Side-chain replacements in a minibinder against a Methylococcaceae adhesin

The site on this adhesin from a Methylococcaceae bacterium poses a problem of polar recognition. Its strands and loops present carboxylates, histidines and a lysine among a few hydrophobic side chains, and a binder must compensate for the water it displaces from these groups.

Target sequence: MKSNLIKLTVASGLLLGYMGAVSAHDVLNQPIGATVGATDYFQVTCTTDGVATERLEVQVNDDTAGSSILSLQVKKGLVARNTTDPVGANGVFSPLVTINGGNGIYDVIVDKTTAAARQYDISFHCKSSAANGNIHTGTAISQKQNQ

Starting binder, a helical protein of 63 residues: DKKEIREYMLKQIEQMKNKKHRDFLYDMLEVFDTGNYTDEEMQEFLAIFQKVVDIFEALEAAQ

Predicted complex (target, then binder):
Amino acid sequence: MKSNLIKLTVASGLLLGYMGAVSAHDVLNQPIGATVGATDYFQVTCTTDGVATERLEVQVNDDTAGSSILSLQVKKGLVARNTTDPVGANGVFSPLVTINGGNGIYDVIVDKTTAAARQYDISFHCKSSAANGNIHTGTAISQKQNQ
Amino acid sequence: DKKEIREYMLKQIEQMKNKKHRDFLYDMLEVFDTGNYTDEEMQEFLAIFQKVVDIFEALEAAQ
Repeated sequence: MKSNLIKLTVASGLLLGYMGAVSAHDVLNQPIGATVGATDYFQVTCTTDGVATERLEVQVNDDTAGSSILSLQVKKGLVARNTTDPVGANGVFSPLVTINGGNGIYDVIVDKTTAAARQYDISFHCKSSAANGNIHTGTAISQKQNQ
Repeated sequence: DKKEIREYMLKQIEQMKNKKHRDFLYDMLEVFDTGNYTDEEMQEFLAIFQKVVDIFEALEAAQ
């Protein structure tokens, strides 16, 4: 059997689940402020790791209950996509969106509909083409604006 | 709740030493993320995820 920590109640994330975290593929527990126009901005950098990146895949999860609707936009060059989490606090990420922008820097914007502070998560992955095996390539994120 | 299960799964992924093992588990996590599951379905997903982790840990220990 795996660690006893897993069996009981899903690992005790109570203490750790409230800390913001950044990994190679996730930004967790990020705040966005109550101001109606509050906007968070990230840059995701995709780089070659044996094979070149074809695409960035991204999605957002709104951790906060209530009627405000949180959306994420991603862009590189002349291509942009939107994804929206219509229901906060249910742990269901927004539909996955993809920009086939290759290696380089993608801009990621997070915003919301009403004057309510929210907490959210971003999941993002740089991947090679299917011909090259859909391999996860070099992936990094940097927050540029936190409102 | 689904977010707590996700955070547990993510920690298991990040402990994997082999990149191909991590990548496979990240692909499983992407499937989990978009699903609107009952509690039973989430436990079933976690059980399958855990079996894959166990296999990968055994393979990594053999290296």

Every structure and every change in binding described here is a computed prediction, with no measurement behind it. Each candidate is made from, and compared with, the best design so far, called the parent.

Candidate 1. D27Y replaces a helix 2 aspartate that forms a salt bridge with target K127 and a hydrogen bond with target H136. The candidate is predicted to bind far more weakly. No reliable pose emerges, plausibly because tyrosine removes the charge that pairs with the lysine and adds a bulky ring.

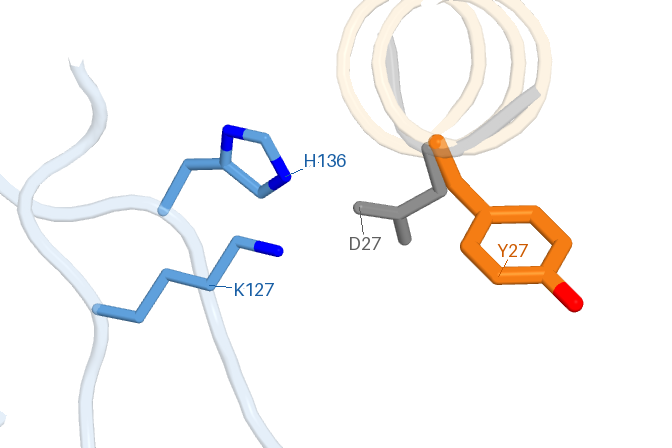
D27Y overlaid on the parent's pose near target K127 and H136, with the old side chain gray, the new one orange and target residues blue. These views use one predicted model apiece and draw its polar contacts as dashes; only those that persist from model to model count as bonds in the text.

Candidate 2. K11S shortens a helix 1 lysine that has no stable target contact. The replacement is predicted to be neutral, and the parent stays. Serine grazes target G13 and binder L46 now rests against target I6, apparently to little effect.

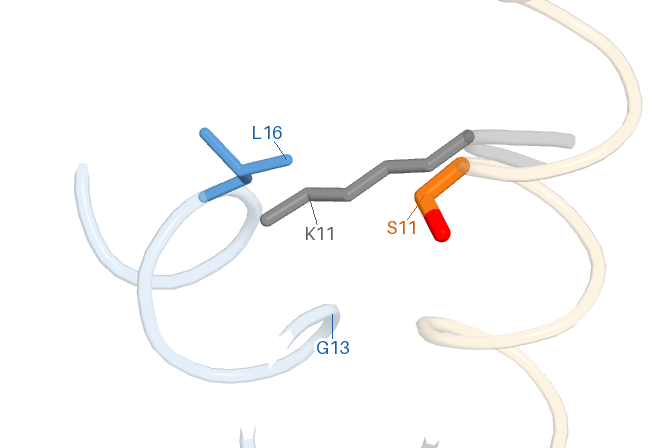
K11S with target G13 and L16.

Candidate 3. E14F puts an aromatic ring in helix 1, where glutamate hydrogen-bonds to target S23. Predicted binding is essentially unchanged. The pose shifts and phenylalanine finds no lasting partner, which suggests that the hydrogen bond is dispensable.

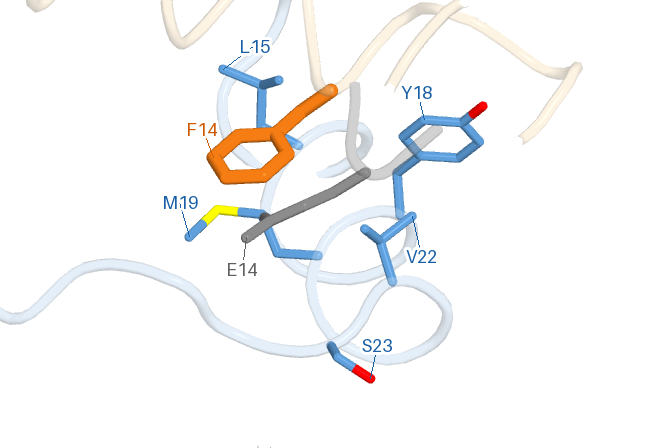
E14F with target L15, Y18, M19, V22 and S23.

Candidate 4. K19Y replaces a helix 2 lysine that pairs with target D49 and hydrogen-bonds to the backbone of target H136. This is predicted to be strongly deleterious. The binder cannot be placed with confidence; a rigid, neutral ring probably cannot reproduce the contacts of a flexible amine.

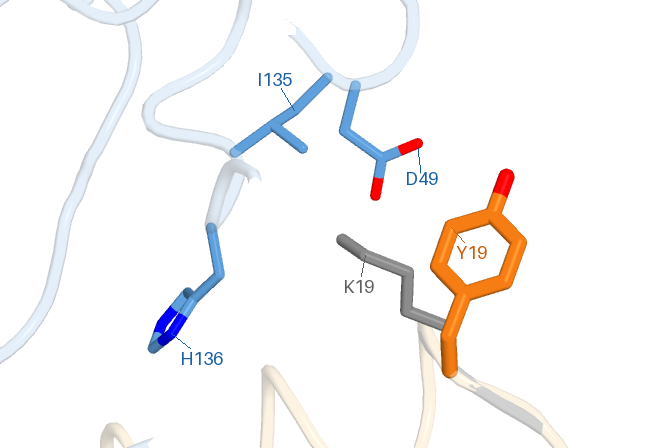
K19Y overlaid on the parent's pose, with target D49, I135 and H136.

Candidate 5. R6L and E57Q come together. Binder R6, in helix 1, forms a salt bridge with target D26 and lies against target F93, while binder E57, in helix 3, has no stable contact. The pair is expected to hurt badly, and the model settles on no trustworthy pose. Loss of the arginine's ion pair is the likelier cause, though neither replacement is tested alone.

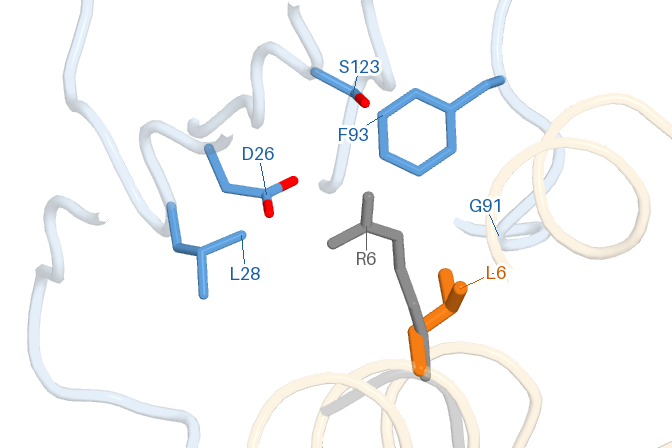
R6L overlaid on the parent's pose, with target D26, L28 and F93.

Candidate 6. D33V accompanies E57D, at the same noncontacting helix 3 position. Binder D33, in helix 2, lies against target F93 and shares a backbone-to-backbone hydrogen bond with it. The modelled interface deteriorates. Valine keeps both contacts, and in a shifted pose binder R6 gains a salt bridge to target D121 and binder T34 a hydrogen bond to target Q59. These contacts do not explain the decline, which cannot be assigned to either replacement.

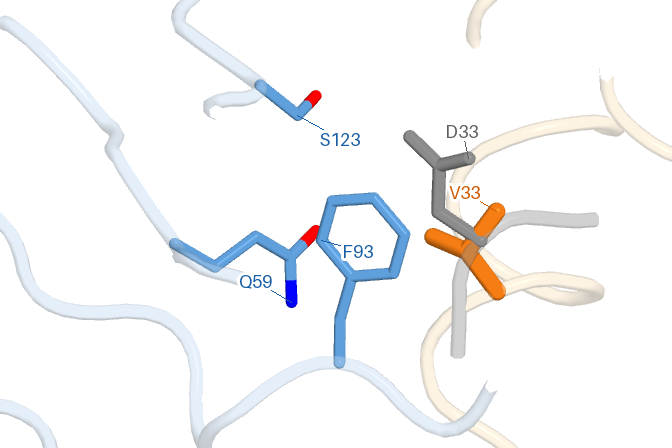
D33V with target Q59, F93 and S123.

Candidate 7. E4V changes a helix 1 residue that only brushes target L14, and K19L removes the lysine engaging target D49 and H136. This candidate is predicted to bind much more weakly. Valine grazes target T9 and binder Y8 meets target L5, but the new leucine holds no contact. Together with candidate 4, this points to the missing amine.

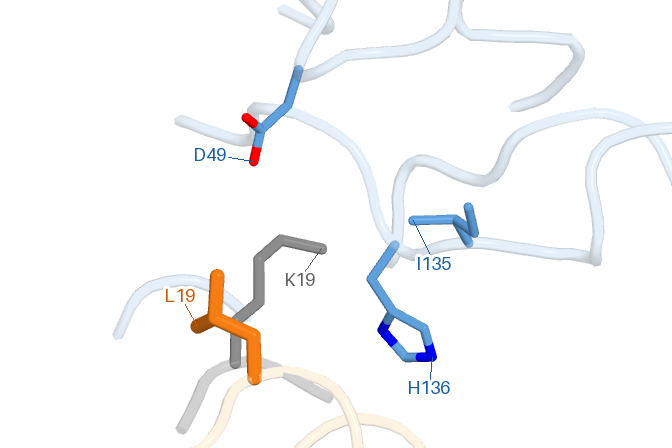
K19L with target D49, I135 and H136.

Candidate 8. D23S trims a helix 2 aspartate that sits against target H136. The replacement is predicted to be very harmful, leaving no dependable pose. The packing alone hardly explains so large an effect, so the carboxylate may also contribute electrostatically.

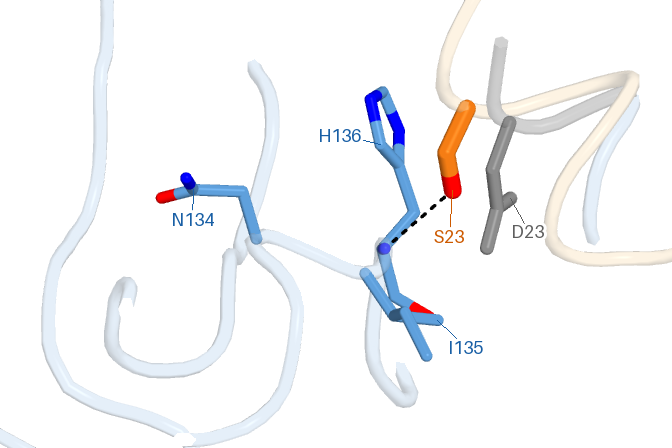
D23S with target N134, I135 and H136.

Candidate 9. D33S changes only the aspartate that meets target F93 through packing and a backbone hydrogen bond. The candidate is predicted to bind more tightly and becomes the parent. Serine retains both contacts, binder L10 gains target L28, and binder T34 hydrogen-bonds to target Q59. That bond also appears in candidate 6, so it is not a sufficient explanation. A small, uncharged polar group may suit this close backbone approach better than aspartate or branched valine.

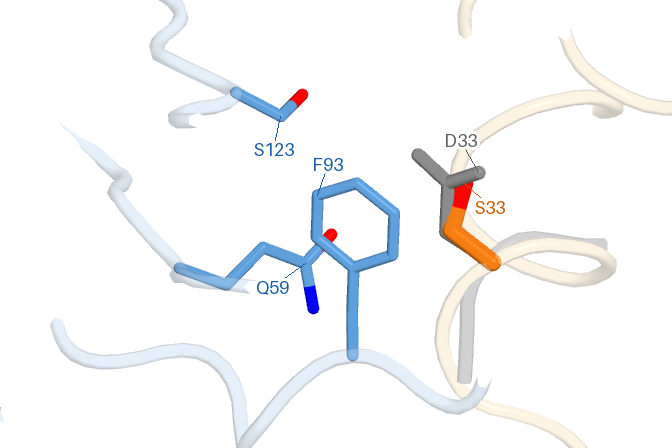
D33S with target Q59, F93 and S123.

Candidate 10. E14D shortens the glutamate, which in the new parent rests against target S23. The change is predicted to be harmless but brings no gain. The pose moves and aspartate makes no stable contact, again suggesting that this position contributes little.

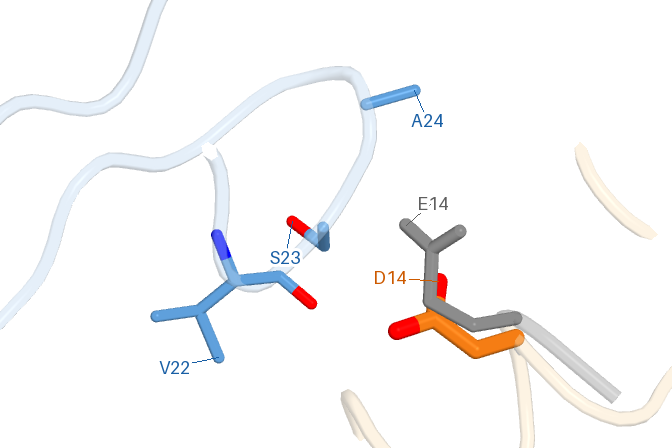
E14D with target V22, S23 and A24.

Candidate 11. E14L makes the same neighbour of target S23 hydrophobic. The modelled interface neither improves nor deteriorates, so glutamate stays. Leucine has no persistent partner, and the charge here appears unimportant.

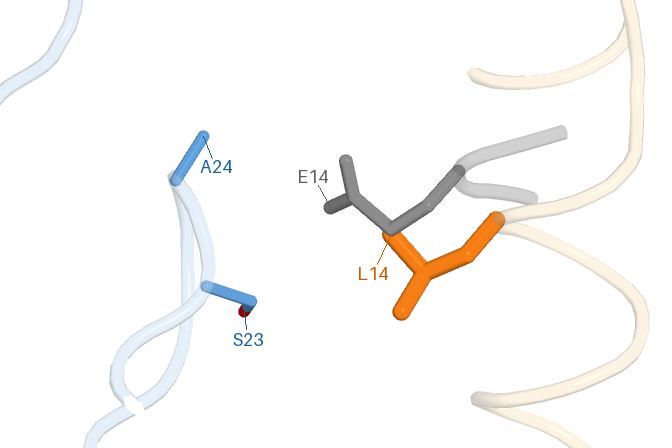
E14L with target S23 and A24.

Candidate 12. L10D is combined with E14L. In helix 1 of the parent, L10 covers target D26 and L28, and E14 touches target S23. The combination is predicted to be severely deleterious. The pose shifts, with binder L14 against target S23 and binder D10 close to target D26. Since E14L alone is neutral, the likely cause is the exchange of hydrophobic packing for repulsion between carboxylates.

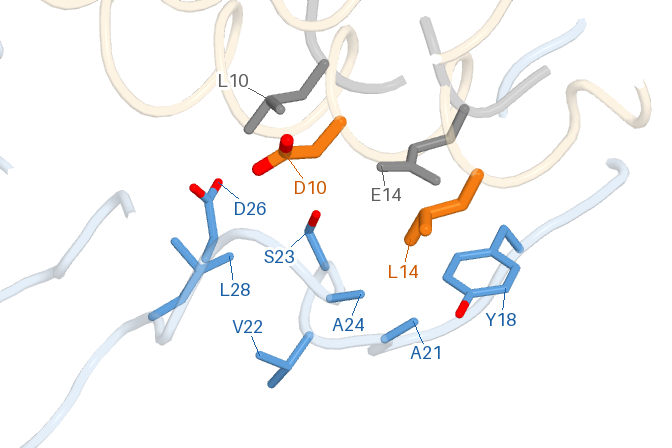
L10D and E14L with target S23, D26, L28 and nearby residues.

Candidate 13. E14G removes the side chain touching target S23, while S33A removes the hydroxyl from the residue beside target F93. Together they are expected to hurt. Glycine makes no stable contact, alanine keeps both interactions with F93, and binder Y8 reaches target L14. Glycine may destabilize helix 1, or the serine hydroxyl may matter; this candidate cannot separate the two.

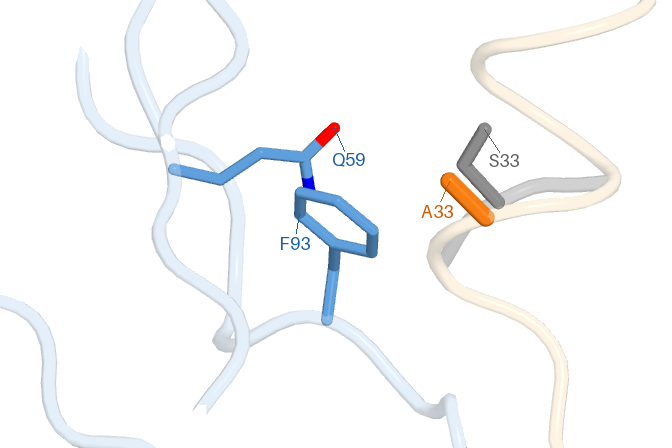
S33A with target Q59 and F93.

Candidate 14. K3S replaces a helix 1 lysine that forms salt bridges with target D63 and D121 and a hydrogen bond with target N29. The result is predicted to bind far more weakly. In the altered pose, serine only skims target N61 and G91. It presumably lacks both the reach and the charge to engage this acidic patch.

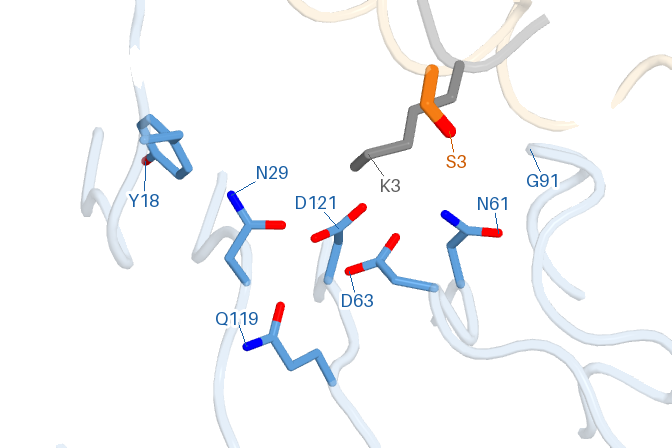
K3S with target N29, N61, D63, G91 and D121.

Candidate 15. Y26W enlarges a helix 2 ring that lies against target H25 and H125. The replacement is predicted to be neutral and is not kept. Tryptophan retains those neighbours and adds target D26 and H136, so broader aromatic coverage seems to offer little on this polar surface.

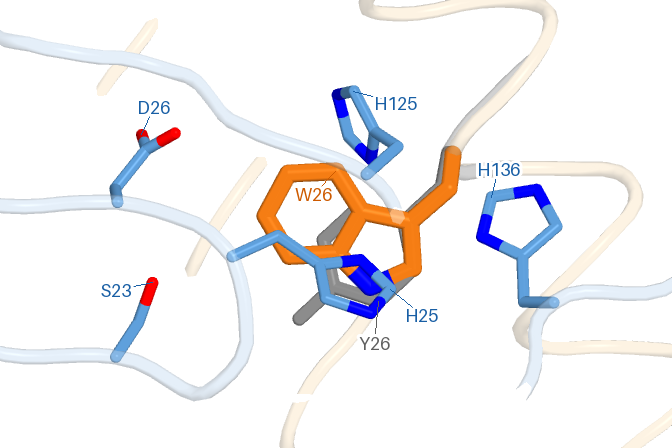
Binder Y26W with target H25, D26, H125 and H136.

Candidate 16. E4F changes a residue with no stable target contact in the parent. It is expected neither to help nor to hurt. Phenylalanine also stays clear of the target, and binder L10 loses its contact with target L28 at no evident cost.

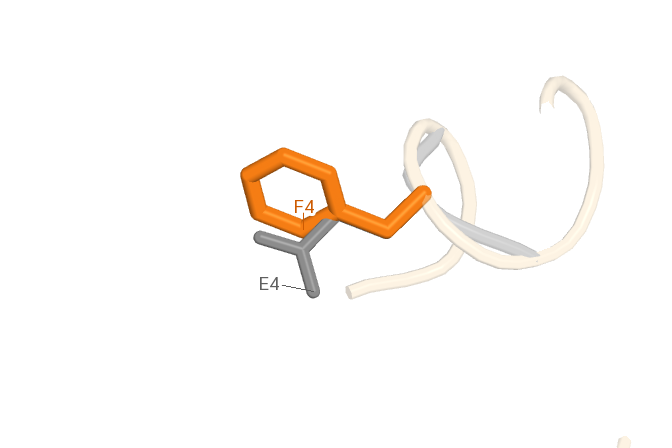
E4F with the parent overlaid on the new pose and no target residue near enough to draw.

Candidate 17. E7L replaces a helix 1 glutamate resting on target L28, and Y26D replaces the tyrosine against target H25 and H125. The modelled interface improves, and both replacements are kept. The pose shifts, leaving leucine in only glancing contact with L28, while binder D26 hydrogen-bonds to target H125 and H136 and nestles against the latter. A carboxylate accepting hydrogen bonds from histidines is a plausible source of the gain, but neither replacement is isolated.

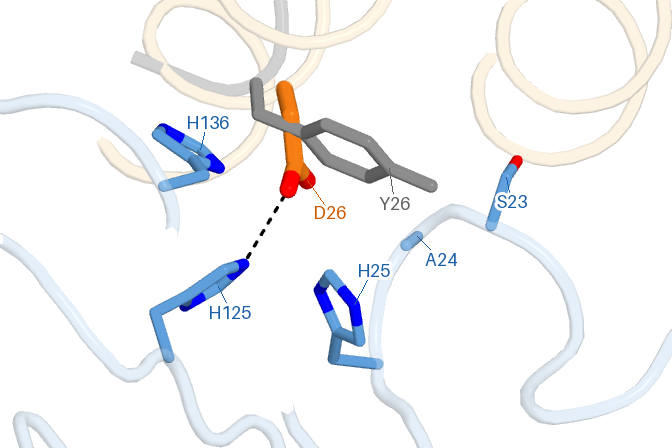
Y26D with target H25, H125 and H136.

The best design is candidate 17, which carries E7L, Y26D and D33S. It has a confidently modelled interface and is predicted to bind much more tightly than the starting binder.

Final sequence: DKKEIRLYMLKQIEQMKNKKHRDFLDDMLEVFSTGNYTDEEMQEFLAIFQKVVDIFEALEAAQ

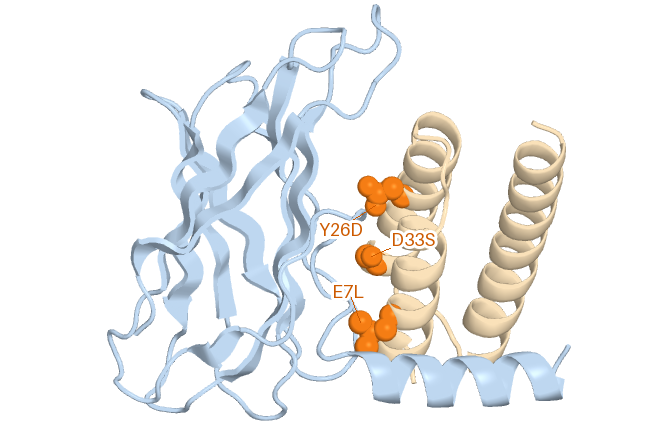
The final complex, with the target pale blue, the binder pale orange and the E7L, Y26D and D33S side chains as orange spheres.

For this target, the predictions favor matched charges and hydrogen bonds along two helices. On helix 1, they favor long cationic side chains: binder K3 for target D63 and D121, and probably binder R6 for target D26. Binder position 10 suits a hydrophobic residue over target D26 and L28.

On helix 2, the models favor lysine at position 19, which in the final design keeps its bond to the target H136 backbone although its salt bridge to target D49 is gone. Binder aspartates 23, 26 and 27 serve the patch formed by target H125, K127 and H136, with the evidence for position 26 tied to E7L. Serine is the best residue tried at binder position 33, where the backbone pairs with target F93.

The predictions argue against exchanging the charged anchors for neutral side chains, or placing an acid at binder position 10. Binder positions 4, 11 and 14 tolerate the single replacements tried, but added hydrophobic bulk at 4, 14 or 26 brings no predicted gain in binding.